# Reading a minibinder's interface with a Varibaculum protein

Our starting design is a 72-residue minibinder that lays three strands against the strands and loops of its target, the UPF0237 protein HMPREF1862_00231 from Varibaculum. Every structure and every effect described here comes from computation, not measurement.

The target: MKKPGSRNREIAGKERKLKHVKAIMTVTGIDHTGIIAAVSQALAQNQVNITNVSQTLMDEYFTMIMQLEFDENQIGLAQVQVAMAPVEEAERLVIKVQAEELFNAMHKL

The starting binder: SLERELFEEAKRAFREYLKKRGKDKDYEQLLIQLNEPPKGRIFVIIAAREKGGEKKEFFSKPFKDYKKYLNR

Predicted structure:
């Protein structure tokens, strides 16, 4: 929002403004074959890009933290969470998604 | 509360993790959350970004047998 011409309020809602959302998704559960494939496939089917992954195995537990990027004009954060619900059910995982940009808003002030 | 206690303990562990890796810069918290996968193990997950930069650190800490505290 700190671009030159930020006072063009009337245009902002209808123009091709990039609504590029960065989000953090966490995945936890009992480790088994196919977790990453199932999660990644669901993300790709919803045009969500994975830009960073941190995975840890602790005993029988799988934990993974992903940085995601997506065009909010194509899919919203809530819709990404909904898209993960079948994966949670099928793979017995806990998956949570939160927008990184919300945490950064105070940083820019 | 149980959640607060788990978060504070996870934050202490995260600070020690960063110190051991020689990452003594200030970090701003991006996320702290509690995940409860099957079999009664709880994980507190922390994501943070180096203050003034873009470098992120991701961390998870397991807690055994904390499931009983969820019934209080």
């Amino acid at each position: 929002m700190k671009k030159p011409g930020s006072r063009n309020r009337e245009i902002a809602g209808k123009e091709r403004k990039l609504k590029h959302v960065k989000a953090i998704m966490t995945v936890t559960g009992i480790d088994h074959t196919g977790i990453i494939a199932a999660v990644s496939q669901a993300l790709a089917q919803n045009q969500v890009n994975i830009t960073n992954v941190s995975q840890t195995l602790m005993d029988e537990y799988f934990t993974m933290i992903m940085q995601l990027e997506f065009d909010e004009n194509q899919i919203g954060l809530a819709q990404v969470q909904v898209a993960m619900a079948p994966v949670e059910e099928a793979e017995r995982l806990v998956i949570k998604v939160q927008a990184e940009e919300l945490f950064n808003a105070m940083h820019k002030l | 509360s149980l959640e607060r206690e788990l978060f504070e303990e996870a934050k202490r562990a995260f600070r020690e993790y960063l110190k051991k890796r020689g990452k003594d810069k200030d970090y701003e918290q991006l996320l702290i959350q509690l995940n409860e996968p099957p079999k009664g193990r709880i994980f507190v997950i922390i994501a943070a970004r180096e203050k003034g930069g873009e470098k992120k650190e991701f961390f998870s800490k397991p807690f055994k047998d904390y499931k009983k505290y969820l019934n209080r």

The binder's first strand supplies hydrogen bonds, from Q33 to target T26, from N35 to target T26 and T28, and from the L34 backbone to target K96. On its other strands, F43, I45 and F58 cover a patch that includes target Y61, T63 and I65. Binder R41 and K56 form salt bridges with target D59 and E100, respectively.

Each candidate mutates the best binder so far, which we call the baseline, and is compared with it.

## 1. N35→D + P37→D

If we swap in N35→D + P37→D, does the predicted hold on the target change? Yes, it loosens, so we keep the starting design.

Binder N35 hydrogen-bonds to two target threonines, while P37 rests on target T28, G29 and Y61. The candidate cannot be placed reliably. Two negative charges may suit this largely uncharged patch poorly, but we cannot separate their effects.

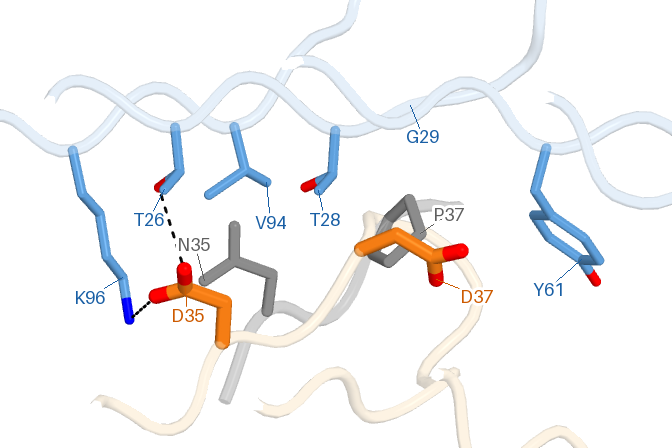
N35→D + P37→D near target T26, T28, G29 and Y61, with old side chains gray, new ones orange and target residues blue. Here and below, any dashes link polar atoms that lie close in one sampled model; the text follows the consensus of the predictions, so the two can differ.

## 2. P37→A

Does P37→A weaken or strengthen the modelled grip? It strengthens it, and A37 enters the baseline.

Alanine keeps the contact with target Y61 but gives up target T28 and G29. Its neighbors adjust: binder P38 takes over target I30 from binder K39, which now forms a salt bridge with target E60. Replacing the rigid proline with an uncharged residue plausibly lets this stretch settle better.

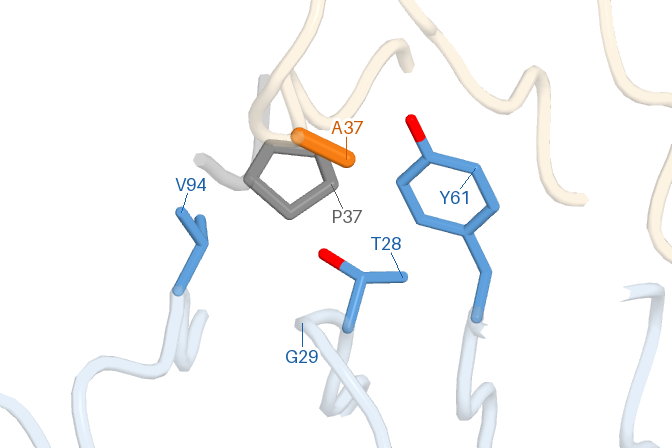
P37→A with target T28, G29, Y61 and V94.

## 3. E28→Y + N35→E

What would you anticipate from E28→Y + N35→E? A decline in predicted binding, so neither mutation stays.

Binder E28 has no steady partner, whereas N35 bonds to target T26 and T28. The new arrangement is uncertain. Glutamate is longer than asparagine and lacks its hydrogen-bond donor, which makes position 35 a suspect, though again it does not change alone.

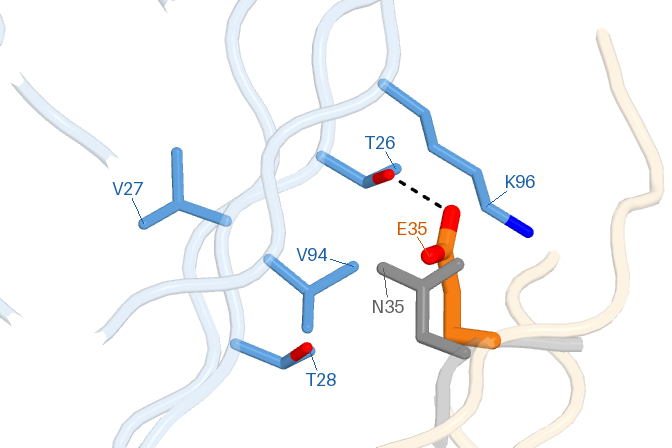
N35→E with target T26, T28, V94 and K96.

## 4. R41→V

Does R41→V sacrifice predicted binding strength? Yes, a great deal, and the baseline stands.

In the binder's second strand, R41 pairs with target D59 and leans on target Y61. Valine cannot make that salt bridge. The loss may matter in this particular design, but without a trustworthy pose we cannot establish the cause.

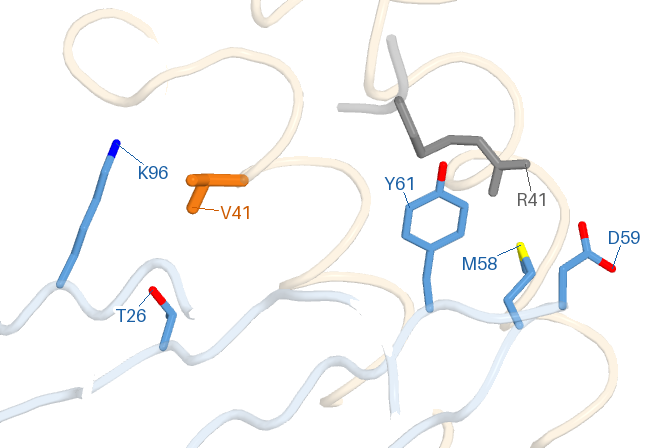
R41→V laid onto the earlier design's pose, with target M58, D59 and Y61.

## 5. A37→F + K56→E

Does A37→F + K56→E outperform the baseline in computed binding? No, they perform about alike, and we keep the baseline.

Phenylalanine reaches beyond target Y61 to target T28, G29, I30 and V94, but binder N35 trades its threonine hydrogen bonds for one to target K96. Binder position 56 loses its salt bridge with target E100, keeps target Q67 and adds a hydrogen bond to target N52. Gains and losses may cancel.

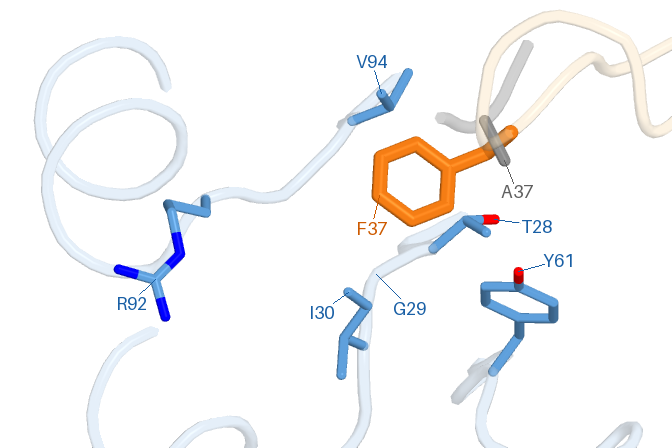
A37→F with target T28, G29, I30, Y61 and V94.

## 6. L30→S + I45→A

Does L30→S + I45→A make for better binding? No, predicted binding is far worse, and both are dropped.

Binder L30 sits against target I24 and E100, and I45 against target T26 and I65. No dependable placement emerges for the candidate. Shrinking both side chains probably strips away useful nonpolar surface, though either could account for most of the loss.

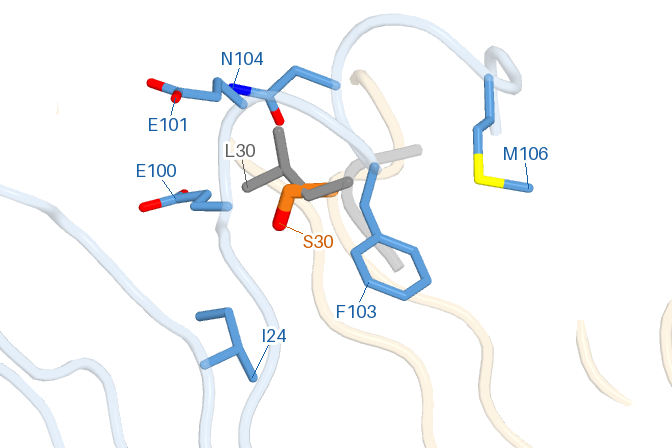
L30→S with target I24, E100 and F103.

## 7. Q33→P + R49→I

With Q33→P + R49→I, is the binder expected to hold on any differently? Yes, it loses much of its hold, so the baseline stays.

In the baseline, Q33 hydrogen-bonds to target T26 and Q98, and R49 pairs with target E100. Neither replacement side chain can do those jobs, and proline also tends to disrupt strands. These are inferences, since the candidate's position is unresolved.

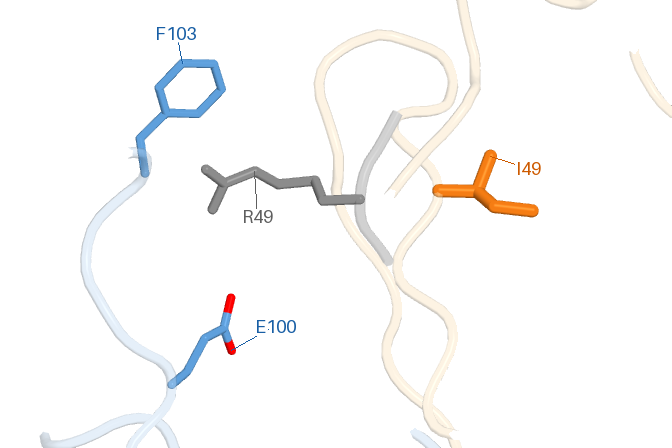
R49→I laid onto the earlier design's pose, with target E100 and F103.

## 8. L30→F

Would you say L30→F weakens or strengthens the predicted grip? It weakens it, and leucine remains.

The ring keeps leucine's contacts with target I24 and E100 and adds target F103. The contacts therefore do not explain the decline, and they remind us that touching more of the target need not mean fitting better.

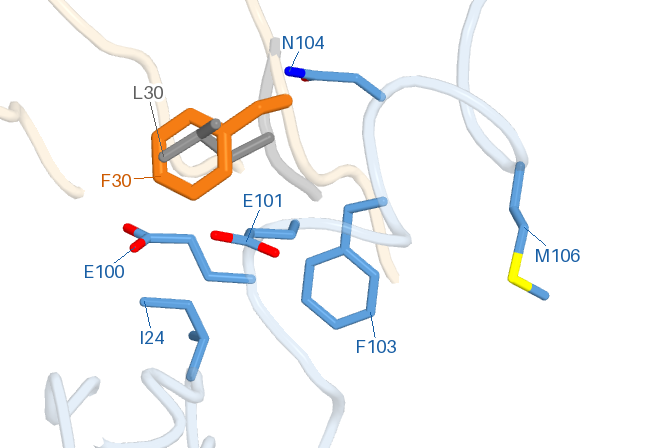
L30→F with target I24, E100 and F103.

## 9. I46→F + F58→L

If you tried I46→F + F58→L, what would you expect? A steep decline in modelled binding, so we carry neither forward.

Binder I46 only grazes target I65, while F58, in the third strand, covers target N52, S54 and I65. Leucine may cover that patch less well, or the new ring at 46 may disturb the binder's fold. The candidate's pose is too uncertain to decide.

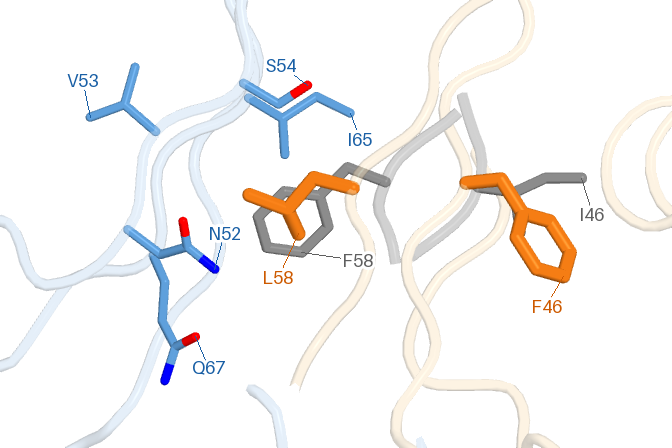
I46→F + F58→L with target N52, S54 and I65.

## 10. Q29→L + I45→F

Does Q29→L + I45→F cost binding strength? No, predicted strength improves greatly, and both join the baseline.

Binder Q29 hardly reaches target M106, but leucine nestles against target F103, H107 and L109, near the chain's end. Binder F45 retains target T26 and I65 and adds target T63. Elsewhere, binder E28 gains target L102, while L30 leaves target I24 and N35 stops packing against target T28. Better nonpolar packing at two sites is a plausible cause, with credit going to the pair.

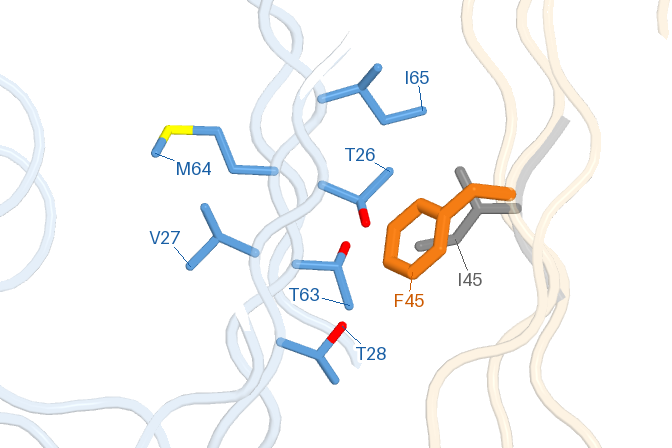
I45→F with target T26, T63 and I65.

## 11. L29→F + I32→F

Is L29→F + I32→F predicted to outperform this baseline? No, it underperforms and is set aside.

Where binder L29 fits against target F103, H107 and L109, phenylalanine only skims the region. Binder position 32 switches from target H107 to target F103, and binder F14 loses target L109. The two rings together seem to fit the target's tail less well than the aliphatic side chains do.

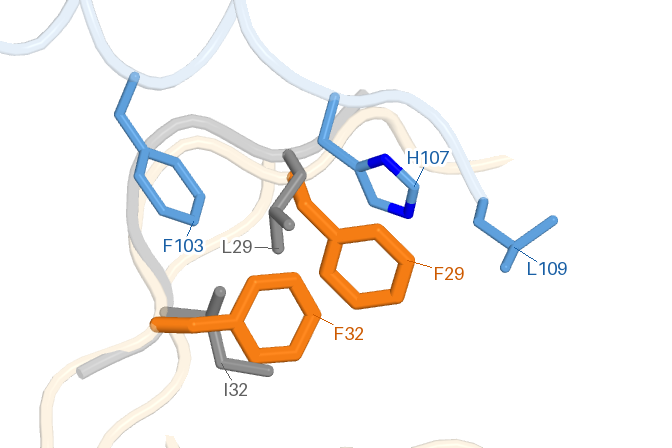
L29→F + I32→F with target F103, H107 and L109.

## 12. E36→H + P38→T

Does E36→H + P38→T help the binder bind? No, computed binding falls sharply, and the baseline is unchanged.

Binder position 36 only brushes target V94 either way. At 38, threonine keeps the backbone hydrogen bond to target Y61 but loses proline's contact with target I30. Proline's packing and rigidity may both matter, although H36 could contribute. A new salt bridge from binder K64 to target D59 does not rescue the candidate.

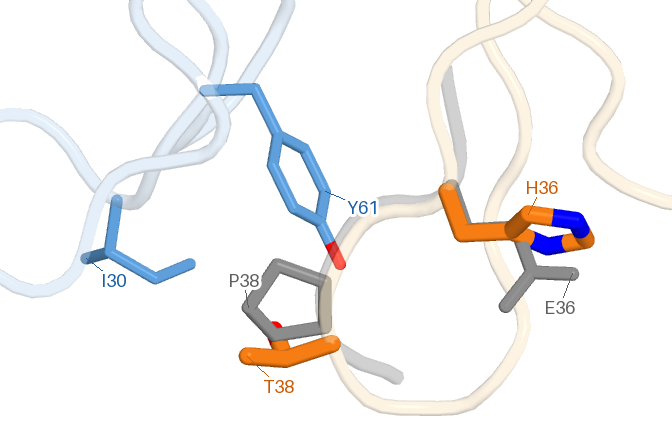
E36→H + P38→T with target I30 and Y61.

## 13. A47→Q

If we put in A47→Q, does the modelled hold change? Yes, it becomes much weaker, so alanine stays.

Both side chains touch target I24. With glutamine, binder N35 shifts its packing from target K96 to target T28, and binder K56 no longer rests against target Q67. A longer, polar side chain beside an isoleucine may nudge the surfaces out of alignment.

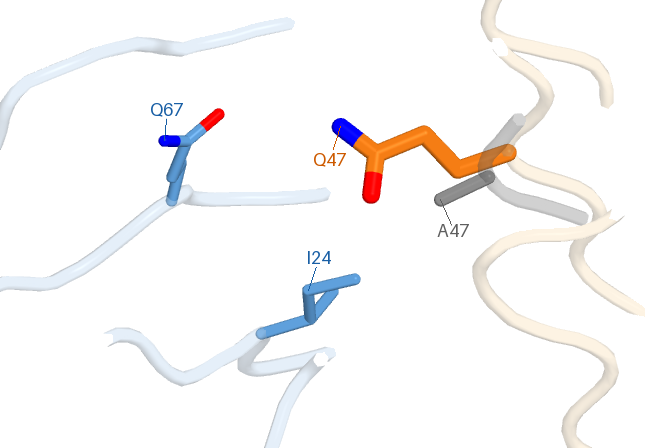
A47→Q with target I24 and Q67.

## 14. Y17→R + R41→V

Can you tell whether Y17→R + R41→V weakens or strengthens the predicted grip? It strengthens it, and this becomes the baseline.

Position 17, in the binder's first helix, has no steady target contact before or after. Binder V41 stays against target Y61, and binder K64 takes over the salt bridge with target D59. Binder P38 gains packing against target Y61, while Q33 trades its hydrogen bond to target T26 for packing.

Recall that R41→V alone fares far worse in candidate 4. The substitute bridge may help here, but both R17 and the baseline differ, so we cannot say what reverses the result.

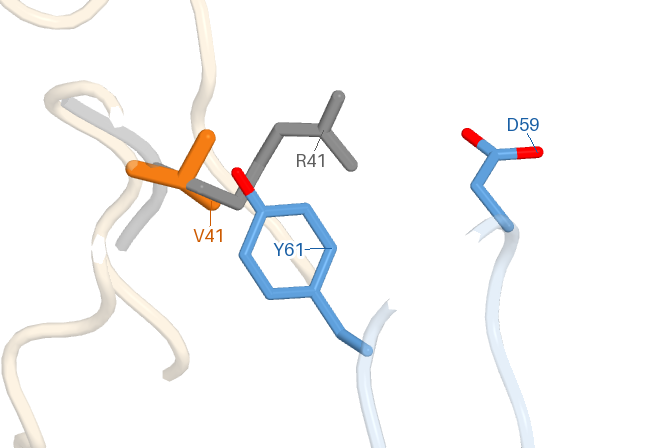
R41→V with target D59 and Y61.

## 15. P38→F + F58→H

What outcome would you anticipate for P38→F + F58→H? A large drop in predicted binding, and neither is kept.

Binder P38 fits against target I30 and Y61, and F58 against target N52, S54 and I65. We get no reliable picture of the candidate's contacts. Losing proline's shape or putting a more polar ring at 58 could each hurt, in keeping with candidates 12 and 9.

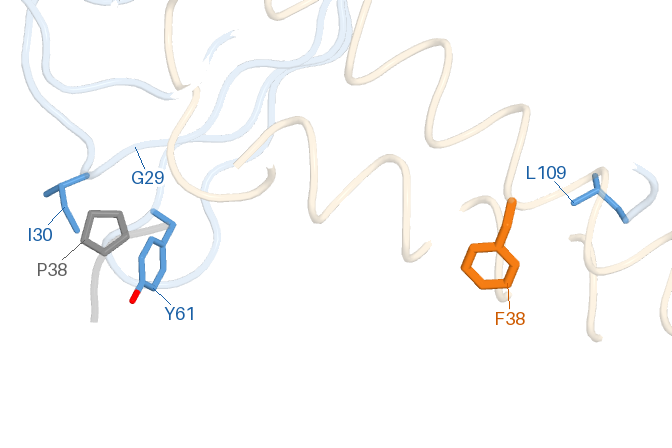
P38→F laid onto the earlier design's pose, with target G29, I30 and Y61.

## 16. R49→Y

Does R49→Y sacrifice computed binding strength? Yes, it does, so we retain arginine.

In this baseline, binder R49 makes only glancing contact with target L102, and tyrosine finds no steady partner. Binder Q33 swaps packing on target T26 back for a hydrogen bond. These small changes leave the decline unexplained.

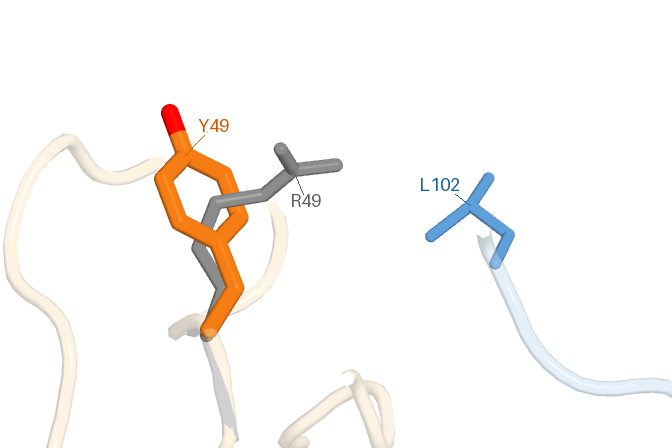
R49→Y with target L102.

## 17. K39→V

Does K39→V outperform the baseline in predicted binding? No, it falls far short, and lysine stays.

From a binder loop, K39 forms a salt bridge with target E60. Valine loses it and scarcely reaches target I30 and Y61. Since this mutation comes alone, the missing charge pair is a likely explanation.

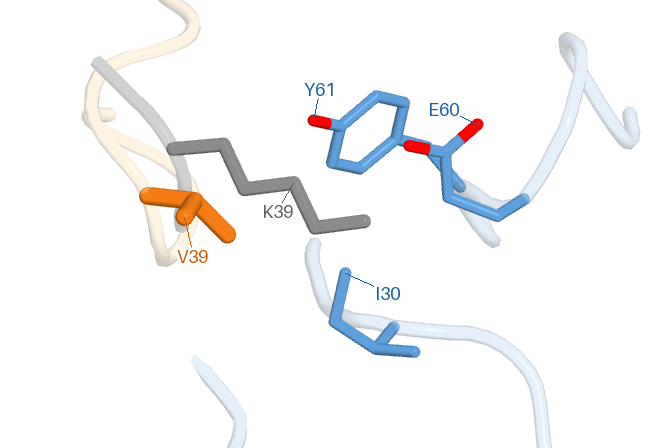
K39→V with target I30, E60 and Y61.

## What this target wants

The best design is candidate 14, carrying Y17→R + Q29→L + P37→A + R41→V + I45→F. Its predicted binding is far better than the starting design's, and its interface is modelled with confidence.

Its sequence: SLERELFEEAKRAFRERLKKRGKDKDYELLLIQLNEAPKGVIFVFIAAREKGGEKKEFFSKPFKDYKKYLNR

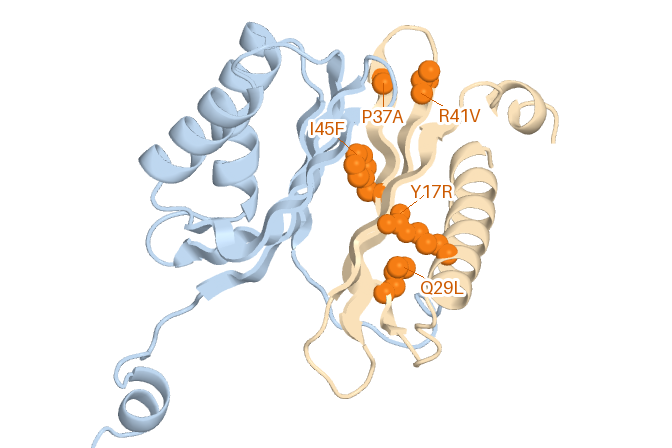
The final complex, with the target pale blue, the binder pale orange and side chains that differ from the start as orange spheres.

The predictions favor aromatic rings at binder positions 43, 45 and 58, covering the target's strands around T63 and I65. They favor leucine at 29 against the target's tail, where the binder's helix also meets target L109, and a small alanine at 47 beside target I24. Around target I30 and Y61, they favor binder A37 followed by P38.

Polar contacts frame this packing. Binder Q33, N35 and the L34 backbone supply hydrogen bonds, while binder K39, K56 and K64 pair with target E60, E100 and D59, respectively. Valine at 41 is favored only in the later design, alongside R17.

The predictions most directly discourage phenylalanine at binder position 30, glutamine at 47, tyrosine at 49 and valine at 39. With less certainty, because these mutations come in pairs, they also argue against acids at 35, proline at 33, rings at 29 and 32, shrinking 30 and 45, and replacing P38 or F58.